# Substitutions in a nanobody modelled against a Kocuria palustris S-layer homology protein

The target was the S-layer homology domain-containing protein of Kocuria palustris.

Target sequence: GWSDGTFRPNENIHRDAMAAVAYRMAGSPAYTPPRVSPYRDVAPGSQFYKEITWARSQGLLTGWADGTFRPTADIDRNATAALLYRMSGSPAYTA

Starting nanobody, numbered sequentially along the chain: QVQLQESGGGLVQAGGSLRLSCAASGSIAGFVAVGWYRQAPGKLRELVAAIVLGWEILYADSVKGRFTISRDNAKNTVYLQMNSLKAEDTAVYYCNALKIPREELLDYWGQGTQVTVSS

This is the structural model for those sequences.
């Protein structure tokens, strides 16, 4: 069950959680999120705000034309694959 | 609490191969990401390869075509097959696993296994 920390194979991941996974996989780089959110539906101080805005700054996850990020929407497989492709083309370490 | 233990490191000549194993003390089937990182002396730790959401695979550009990540859920083990090794691959290799209980990221690290590639 999920209470033991396992991710079930057919359970989807939210877009905000995927931003957090990407941030951690990149080595939790030093990053100061903007004081004003670029997204109508993600307030400063909300869960994963730093990771969401970081992912935007890296071009890894983008929002919609209506100014939303949709943090609790499930990420689809195409978006996941595109994110990972972009990550593989960027250096994973800082000097 | 999941514990990770790496094995399979050692000394190998350039051009050679090694297979690393990461045995987990519990199920890894539901982890959001499992993977391998490495750290060379004087350098920051870097991502080498990962399996994300159970099926999406990421490789660092420096290892593409040479390294292959895989997993065996029945044995709770993640593997890294390293071929065509170069001196630049010399590092301590760490196994890592991420899970998200109730939208909180938790990560687990092994203690590392040394890989040394002689020229």
């Amino acid at each position: 069950g999920w209470s033991d920390g396992t991710f079930r194979p057919n359970e989807n991941i939210h877009r905000d959680a995927m931003a957090a996974v990407a941030y951690r996989m990149a080595g939790s780089p030093a990053y100061t999120p903007p004081r004003v959110s670029p997204y109508r539906d993600v307030a400063p101080g909300s869960q994963f705000y730093k990771e969401i805005t970081w992912a935007r700054s890296q071009g890894l996850l983008t929002g919609w034309a209506d100014g939303t990020f949709r943090p609790t929407a499930d990420i689809d497989r195409n978006a996941t694959a595109a994110l990972l492709y972009r990550m593989s083309g960027s250096p994973a370490y800082t000097a | 609490q999941v514990q990770l233990q790496e094995s399979g490191g050692g000394l190998v000549q350039a051009g050679g191969s090694l297979r690393l194993s990461c045995a987990a003390s519990g199920s890894i089937a539901g982890f959001v990401a499992v993977g391998w990182y490495r750290q060379a002396p004087g350098k920051l730790r870097e991502l080498v390869a990962a399996i994300v959401l159970g099926w999406e695979i990421l490789y660092a550009d420096s290892v593409k075509g040479r390294f292959t990540i895989s997993r065996d859920n029945a044995k709770n083990t993640v593997y890294l097959q390293m071929n065509s090794l170069k001196a630049e691959d010399t590092a301590v290799y760490y196994c890592n696993a991420l899970k998200i209980p109730r939208e909180e990221l938790l990560d687990y690290w092994g203690q590392g296994t040394q890989v040394t590639v002689s020229s």

All structures and binding outcomes described here came from computation, and none was measured.

## Round 1: Leu53Val and Asp107Ala

Leu53Val in CDR2, combined with Asp107Ala in CDR3, was predicted to impair binding severely. In the starting design, Leu53 lay against target Ile13 and Thr80, and Asp107 formed a salt bridge with target Arg24. The variant could not be placed on the target with confidence. Shortening a hydrophobic side chain and removing a charge pair could each have contributed, and the starting sequence remained the working design.

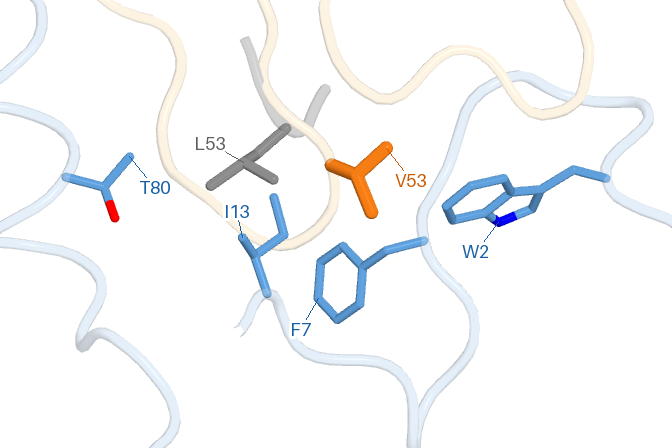
Leu53Val near target Trp2, Phe7, Ile13 and Thr80, with the old side chain in gray, the new one in orange and target residues in blue. In every panel, a dashed line is a polar contact in that particular model; a bond that most other predictions lack is treated as absent in the text.

## Round 2: Val32Asn

Val32Asn in CDR1 was predicted to be neutral. The polar asparagine rested on target Val21 as valine had, although the nanobody shifted. Binder Ala33 reached target Met25, while binder Glu103 lost both a backbone hydrogen bond to target Gln47 and an unfavorable approach to target Asp16. These and other changes may have balanced out, and Val32 was retained.

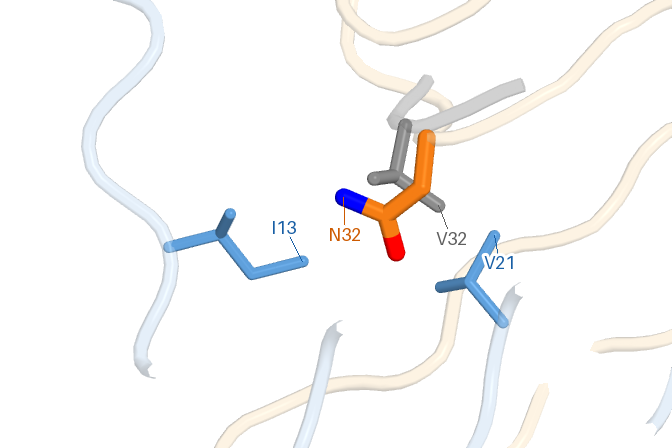
Val32Asn beside target Ile13 and Val21.

## Round 3: Leu58Met and Ile100Tyr

Together, Leu58Met in CDR2 and Ile100Tyr in CDR3 were predicted to improve binding. Met58 covered the same helical patch as leucine, comprising target Leu84, Met87 and Ser88. At position 100, packing against target Ile13 gave way to contacts between the larger aromatic side chain and target Ala17 and Phe48.

Elsewhere, binder Glu103 no longer sat near the like charge of target Asp16. Backbone hydrogen bonds appeared from binder Asp61 to target Ser88 and from binder Leu105 to target Arg24, and framework Leu47 met target Met25. Better packing and less repulsion were plausible causes, but neither substitution could be credited alone. Both entered the working design.

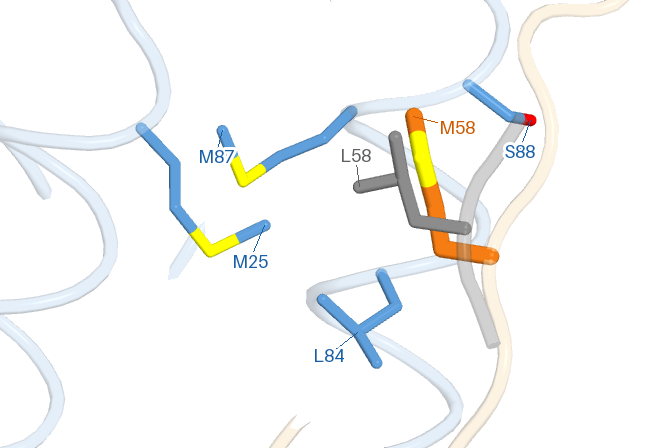
Leu58Met with target Met25, Leu84, Met87 and Ser88.

## Round 4: Phe31Tyr and Leu106Glu

A neutral effect was predicted for Phe31Tyr in CDR1 with Leu106Glu in CDR3. Phe31 had only grazed target Phe7, and tyrosine made no persistent contact. Glu106 came to the edge of target Arg24, where leucine had made no steady contact, but formed no salt bridge. Both positions appeared peripheral, and neither substitution was kept.

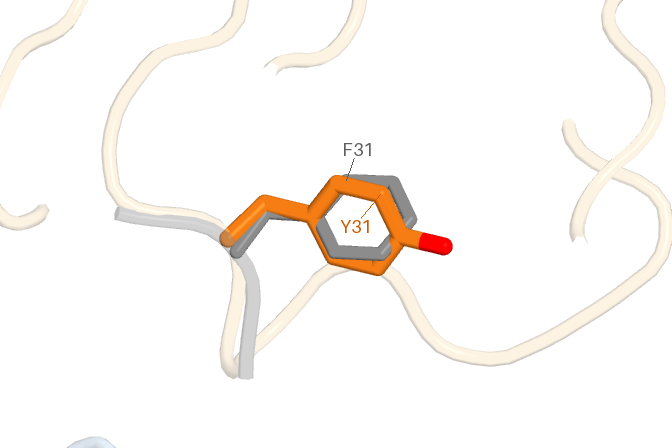
Phe31Tyr, with no target residue near enough to be shown.

## Round 5: Leu53Phe and Trp55Phe

The CDR2 pair Leu53Phe and Trp55Phe was predicted to be deleterious. Phe53 kept leucine's contact with target Ile13 and added Met18 and Thr80, whereas Phe55 stayed on target Arg77 but lost tryptophan's contact with Asn10. The binding pose also moved. The rigid ring at position 53 may have been accommodated only by displacing the nanobody, although this round did not separate the two changes. The pair was discarded.

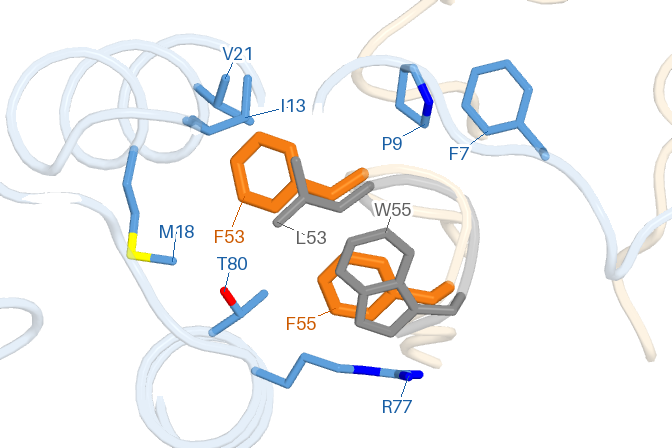
Leu53Phe and Trp55Phe among target Phe7, Pro9, Ile13, Met18, Val21, Arg77 and Thr80.

## Round 6: Glu56Ile and Leu106Arg

Glu56Ile in CDR2 and Leu106Arg in CDR3 were jointly predicted to impair binding. Glu56 had touched target Thr80, and isoleucine extended this to Ala81 and Leu84. Arg106 brushed target Arg24, bringing like charges together. As the nanobody shifted, binder Tyr37 and Leu47 lost their interactions with target Met25, and binder Asp61 lost its backbone hydrogen bond to target Ser88. These framework losses may have outweighed the added packing, and the working design was unchanged.

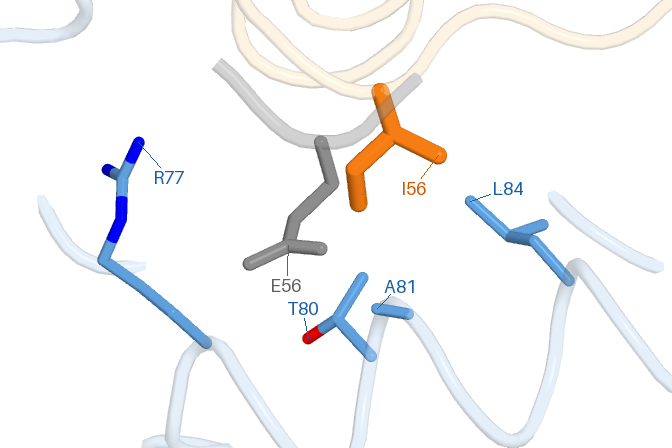
Glu56Ile next to target Arg77, Thr80, Ala81 and Leu84.

## Round 7: Trp55Phe

On its own, Trp55Phe was predicted to be neutral. The smaller ring again kept the contact with target Arg77 and gave up Asn10, suggesting that the full bulk of tryptophan was unnecessary. This result pointed to Leu53Phe, alone or in combination, as the source of the loss in round 5. Trp55Phe was not adopted.

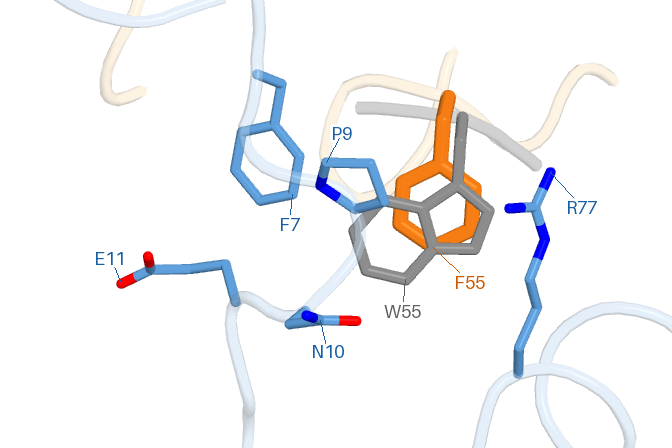
Trp55Phe with target Phe7, Pro9, Asn10, Glu11 and Arg77.

## Round 8: Tyr59Arg

Tyr59Arg in CDR2 left predicted binding essentially unchanged. Both side chains made only glancing contact with target Ser88, so the added positive charge apparently found no partner. The working design kept tyrosine.

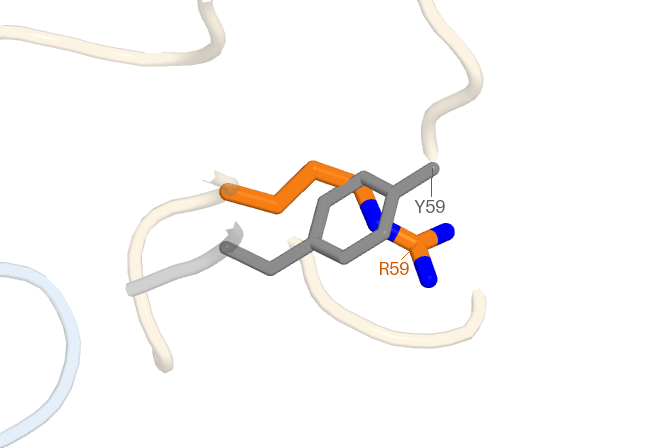
Tyr59Arg, with no target residue within drawing range.

## Round 9: Asp107His

The CDR3 substitution Asp107His was predicted to be neutral. Histidine replaced the salt bridge to target Arg24 with packing against that residue and a hydrogen bond to its backbone. Binder Leu105 lost its own backbone hydrogen bond to Arg24, and a few packing contacts changed elsewhere. The charge pair therefore seemed dispensable when the replacement still engaged Arg24, which alanine in round 1 would have been poorly equipped to do. Asp107 was retained.

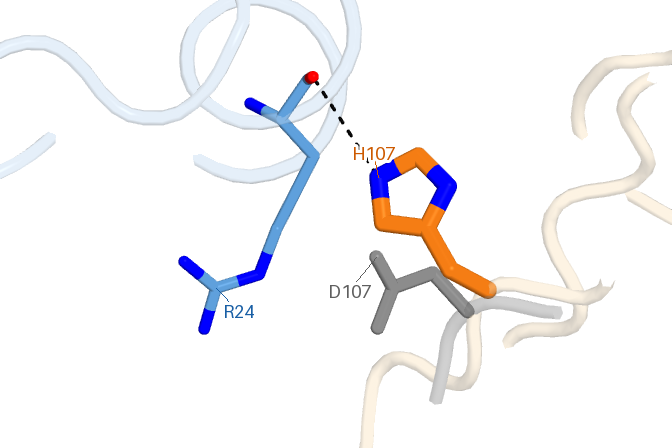
Asp107His facing target Arg24.

## Round 10: Leu98Trp and Lys99Val

Combining Leu98Trp and Lys99Val in CDR3 was predicted to be strongly deleterious. Leu98 had packed against target Val21 and Arg24, but tryptophan held only Arg24. Neither residue at position 99 contacted the target steadily. The indole may have been too large to settle against this helix, although valine could also have altered the loop. A new salt bridge between binder Glu56 and target Arg77 did not rescue the variant, which was dropped.

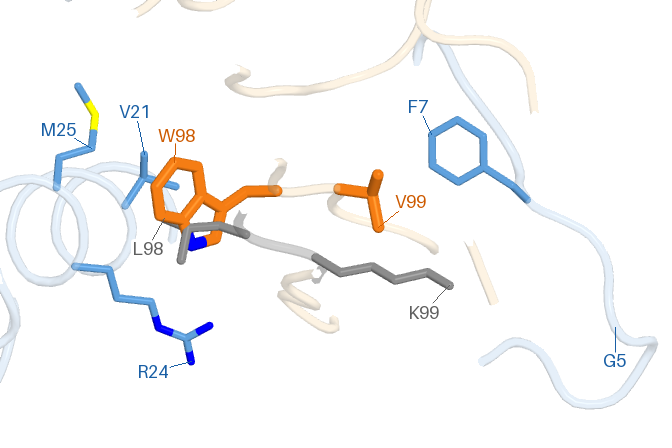
Leu98Trp and Lys99Val near target Gly5, Phe7, Val21, Arg24 and Met25.

## Round 11: Gly30Asp and Lys99Arg

For Gly30Asp in CDR1 with Lys99Arg in CDR3, the predicted effect was neutral. Aspartate lost the marginal contact that glycine had with target Phe7, and arginine, like lysine, made no lasting contact. The pose shifted, but neither position seemed to support the interface directly. Neither change was carried forward.

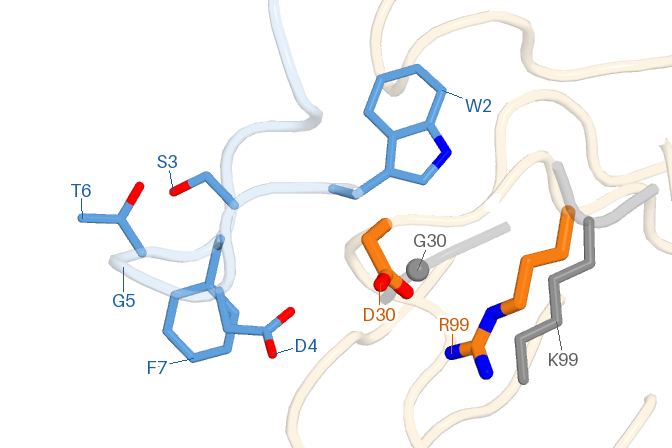
Gly30Asp and Lys99Arg alongside the target segment from Trp2 to Phe7.

## Round 12: Tyr59Ser

Tyr59Ser in CDR2 was predicted to have no appreciable effect on binding. Serine skimmed target Ser88 just as tyrosine had, implying that the aromatic ring contributed little in this pose. The substitution was not kept.

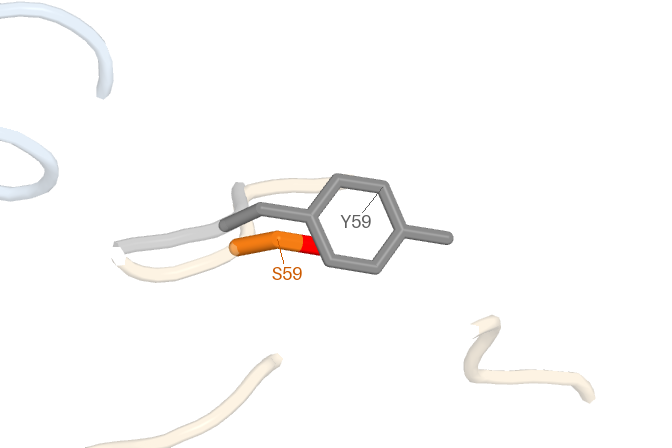
Tyr59Ser, with no target residue close enough to appear.

## Round 13: Leu98Met

Leu98Met in CDR3 was predicted to be beneficial. Methionine preserved the contacts with target Val21 and Arg24 and also reached Met25. With an accompanying shift in pose, binder Val32 met target Ile13 and binder Glu56 formed a salt bridge with target Arg77, while binder Tyr37 lost its hydrogen bond to the backbone of target Met25.

As the only substitution, Met98 accounted for the gain. Its flexible, unbranched side chain probably followed the helix surface better than branched leucine or the bulky tryptophan of round 10. It became part of the working design.

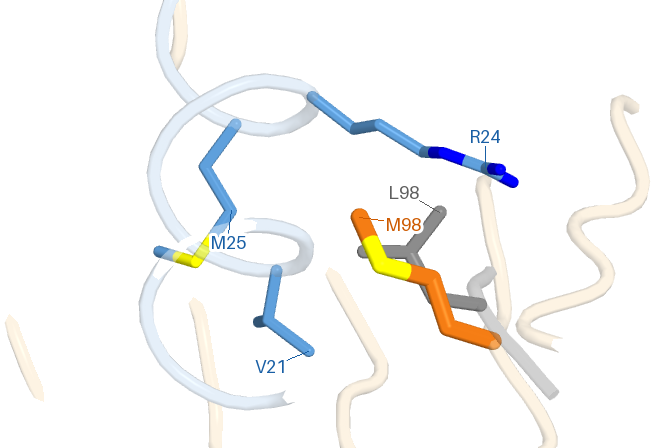
Leu98Met against target Val21, Arg24 and Met25.

## Round 14: Ala33Gly and Leu105Asn

Ala33Gly in CDR1, together with Leu105Asn in CDR3, was predicted to impair binding markedly. Leu105 had covered target Ala20, Val21 and Arg24 and made a backbone hydrogen bond to Arg24, whereas asparagine retained only the packing on Arg24. Glycine lost the light contact of Ala33 with target Val21, and the nanobody shifted. Loss of nonpolar cover over this helix was a likely cause, though the added flexibility of glycine may also have mattered. Both substitutions were discarded.

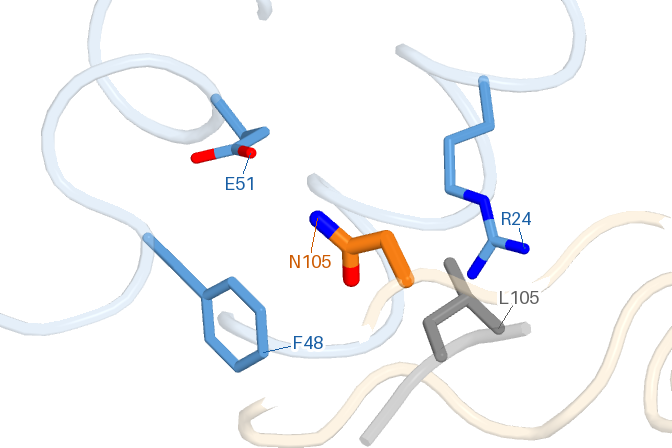
Leu105Asn with target Arg24, Phe48 and Glu51, the old binder being superimposed on the new pose.

## Round 15: Tyr59Met

The prediction for Tyr59Met in CDR2 was neutral. Methionine remained at the fringe of target Ser88, and the neighboring binder Met58 lost contact with target Met87 at no evident cost. Position 59 had thus tolerated charged, small polar and hydrophobic replacements. Tyrosine stayed in the working design.

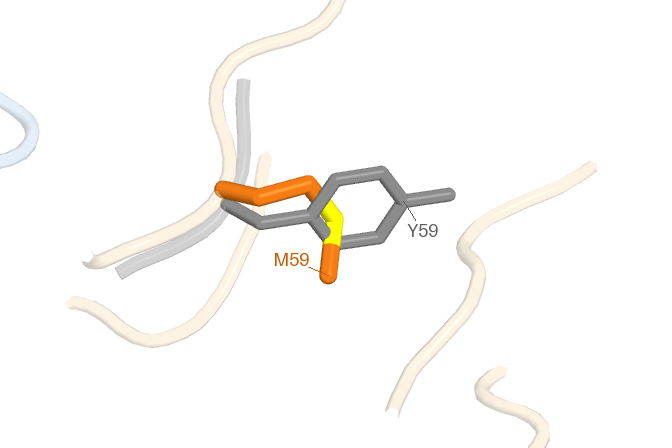
Tyr59Met, with no target residue lying near enough to be drawn.

## Round 16: Leu53Phe and Leu105Ile

Leu53Phe in CDR2 with Leu105Ile in CDR3 was predicted to be deleterious. Phe53 added target Phe7, Met18 and Thr80 to the existing Ile13 contact, but binder Val52 lost target Met18. Ile105 kept both interactions with target Arg24 while exchanging Ala20 and Val21 for Phe48. Crowding by the ring, poorer coverage of the helix by a β-branched side chain, or both could explain the result. As in round 5, wider contact at position 53 did not yield a better design, and the pair was not kept.

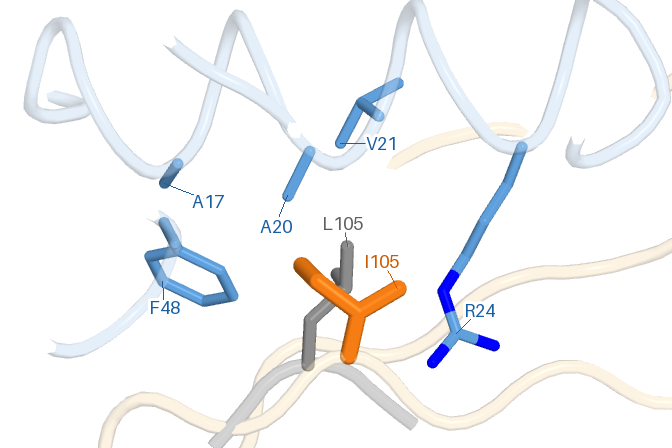
Leu105Ile among target Ala17, Ala20, Val21, Arg24 and Phe48.

## Round 17: Trp55Asp and Glu56Leu

The adjacent CDR2 substitutions Trp55Asp and Glu56Leu were predicted to improve binding. Trp55 had lain against target Thr6, Phe7 and Arg77, while Glu56 had paired with Arg77 and packed on Thr80, Ala81 and Leu84. Asp55 now took over the salt bridge, and Leu56 rested on Arg77, Thr80 and Ala81. Binder Leu53 gained target Met18 and Thr80, and binder Tyr100 gained a hydrogen bond to target His14, although binder Asp61 lost its backbone bond to target Ser88.

Moving the acid along by one position may have allowed a nonpolar residue to cover the helix while Arg77 kept a partner. Ile56 in round 6 had no such acidic neighbor, but that variant also differed in other ways. The two substitutions, whose individual effects were unresolved, joined the working design.

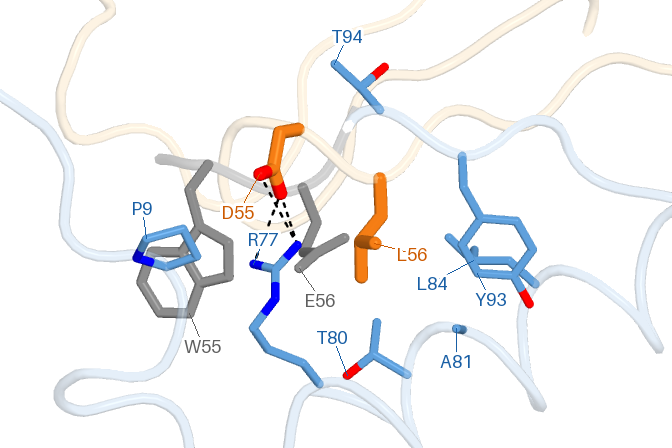
Glu56Leu and Trp55Asp with target Pro9, Arg77, Thr80, Ala81, Leu84, Tyr93 and Thr94.

## Round 18: Ala29Tyr and Ile57Glu

Ala29Tyr in CDR1 and Ile57Glu in CDR2 were together predicted to be neutral. Tyr29 just reached target Arg8 and Glu11, where alanine had made no steady contact. Glu57 lost both the packing and the backbone hydrogen bond that Ile57 had made with target Ala92. The contacts did not explain why this loss was tolerated, and the pair was not adopted.

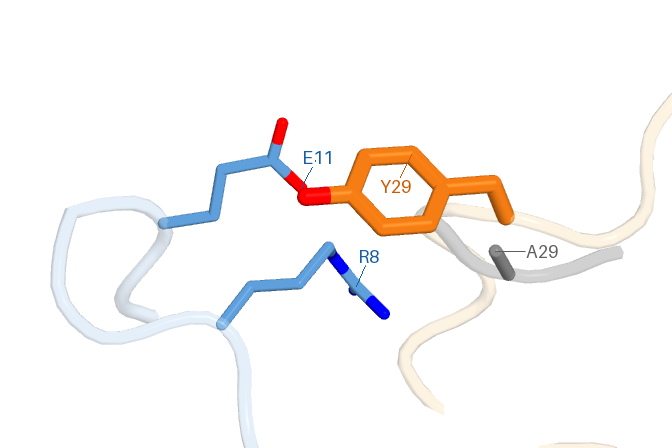
Ala29Tyr near target Arg8 and Glu11, with the old binder overlaid on the new pose.

## Round 19: Gly30Tyr

Gly30Tyr in CDR1 made little difference to predicted binding. Glycine had grazed target Phe7, whereas tyrosine packed against target Pro9, and binder Leu53 gained a backbone hydrogen bond to target Arg77. The added contact at this edge of the interface apparently offered no net advantage, and glycine was retained.

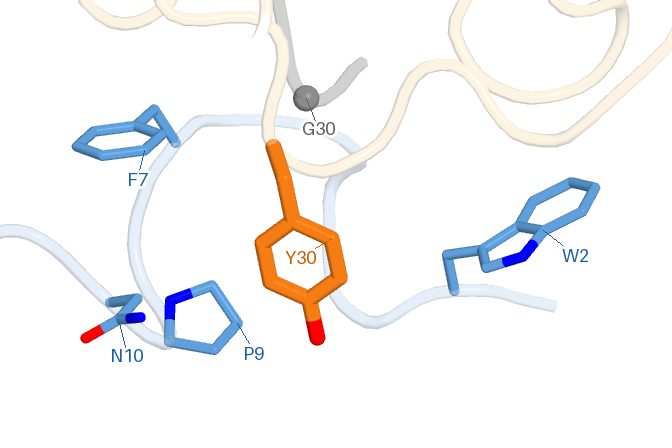
Gly30Tyr beside target Trp2, Phe7, Pro9 and Asn10.

## Final design

The best design was the one established in round 17, carrying Trp55Asp, Glu56Leu, Leu58Met, Leu98Met and Ile100Tyr. It was predicted to bind far better than the starting nanobody, and its interface was modelled with confidence.

Final sequence: QVQLQESGGGLVQAGGSLRLSCAASGSIAGFVAVGWYRQAPGKLRELVAAIVLGDLIMYADSVKGRFTISRDNAKNTVYLQMNSLKAEDTAVYYCNAMKYPREELLDYWGQGTQVTVSS

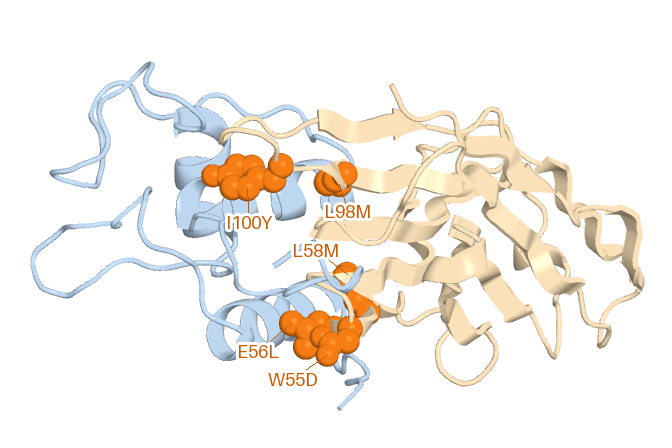
The final complex, with the target in pale blue, the binder in pale orange and side chains that differ from the start as orange spheres.

## What the predictions favored at this site

The modelled interface rested mainly on two target helices, each offering a nonpolar surface beside an arginine. On the helix bearing Ala20, Val21, Arg24 and Met25, the predictions favored flexible methionine at binder position 98 and leucine at 105, with framework Tyr37 and Leu47 against Met25. Target Arg24 was served by an acid at binder position 107 or about equally by histidine. Nearby, the aromatic, hydrogen-bonding Tyr100 of the binder engaged target Ile13, His14 and Ala17.

On the helix running from target Arg77 to Ser88, the favored arrangement was an acid at binder position 55 to pair with Arg77, leucine at 56 over Thr80 and Ala81, and methionine at 58 over Leu84, Met87 and Ser88. Binder Val52 and Leu53 spanned the two helices with aliphatic side chains of moderate size.

Variants with valine or phenylalanine at binder position 53, tryptophan at 98, asparagine or isoleucine at 105, or alanine at 107 were disfavored, as was Ile56 with Arg106. Each carried a second substitution, so these cautions remained inferences. Changes at binder positions 29 to 32 and 59 brought no predicted gain. Overall, the predictions favored well-fitted aliphatic packing on both helices and a partner for each arginine over added bulk or peripheral contact.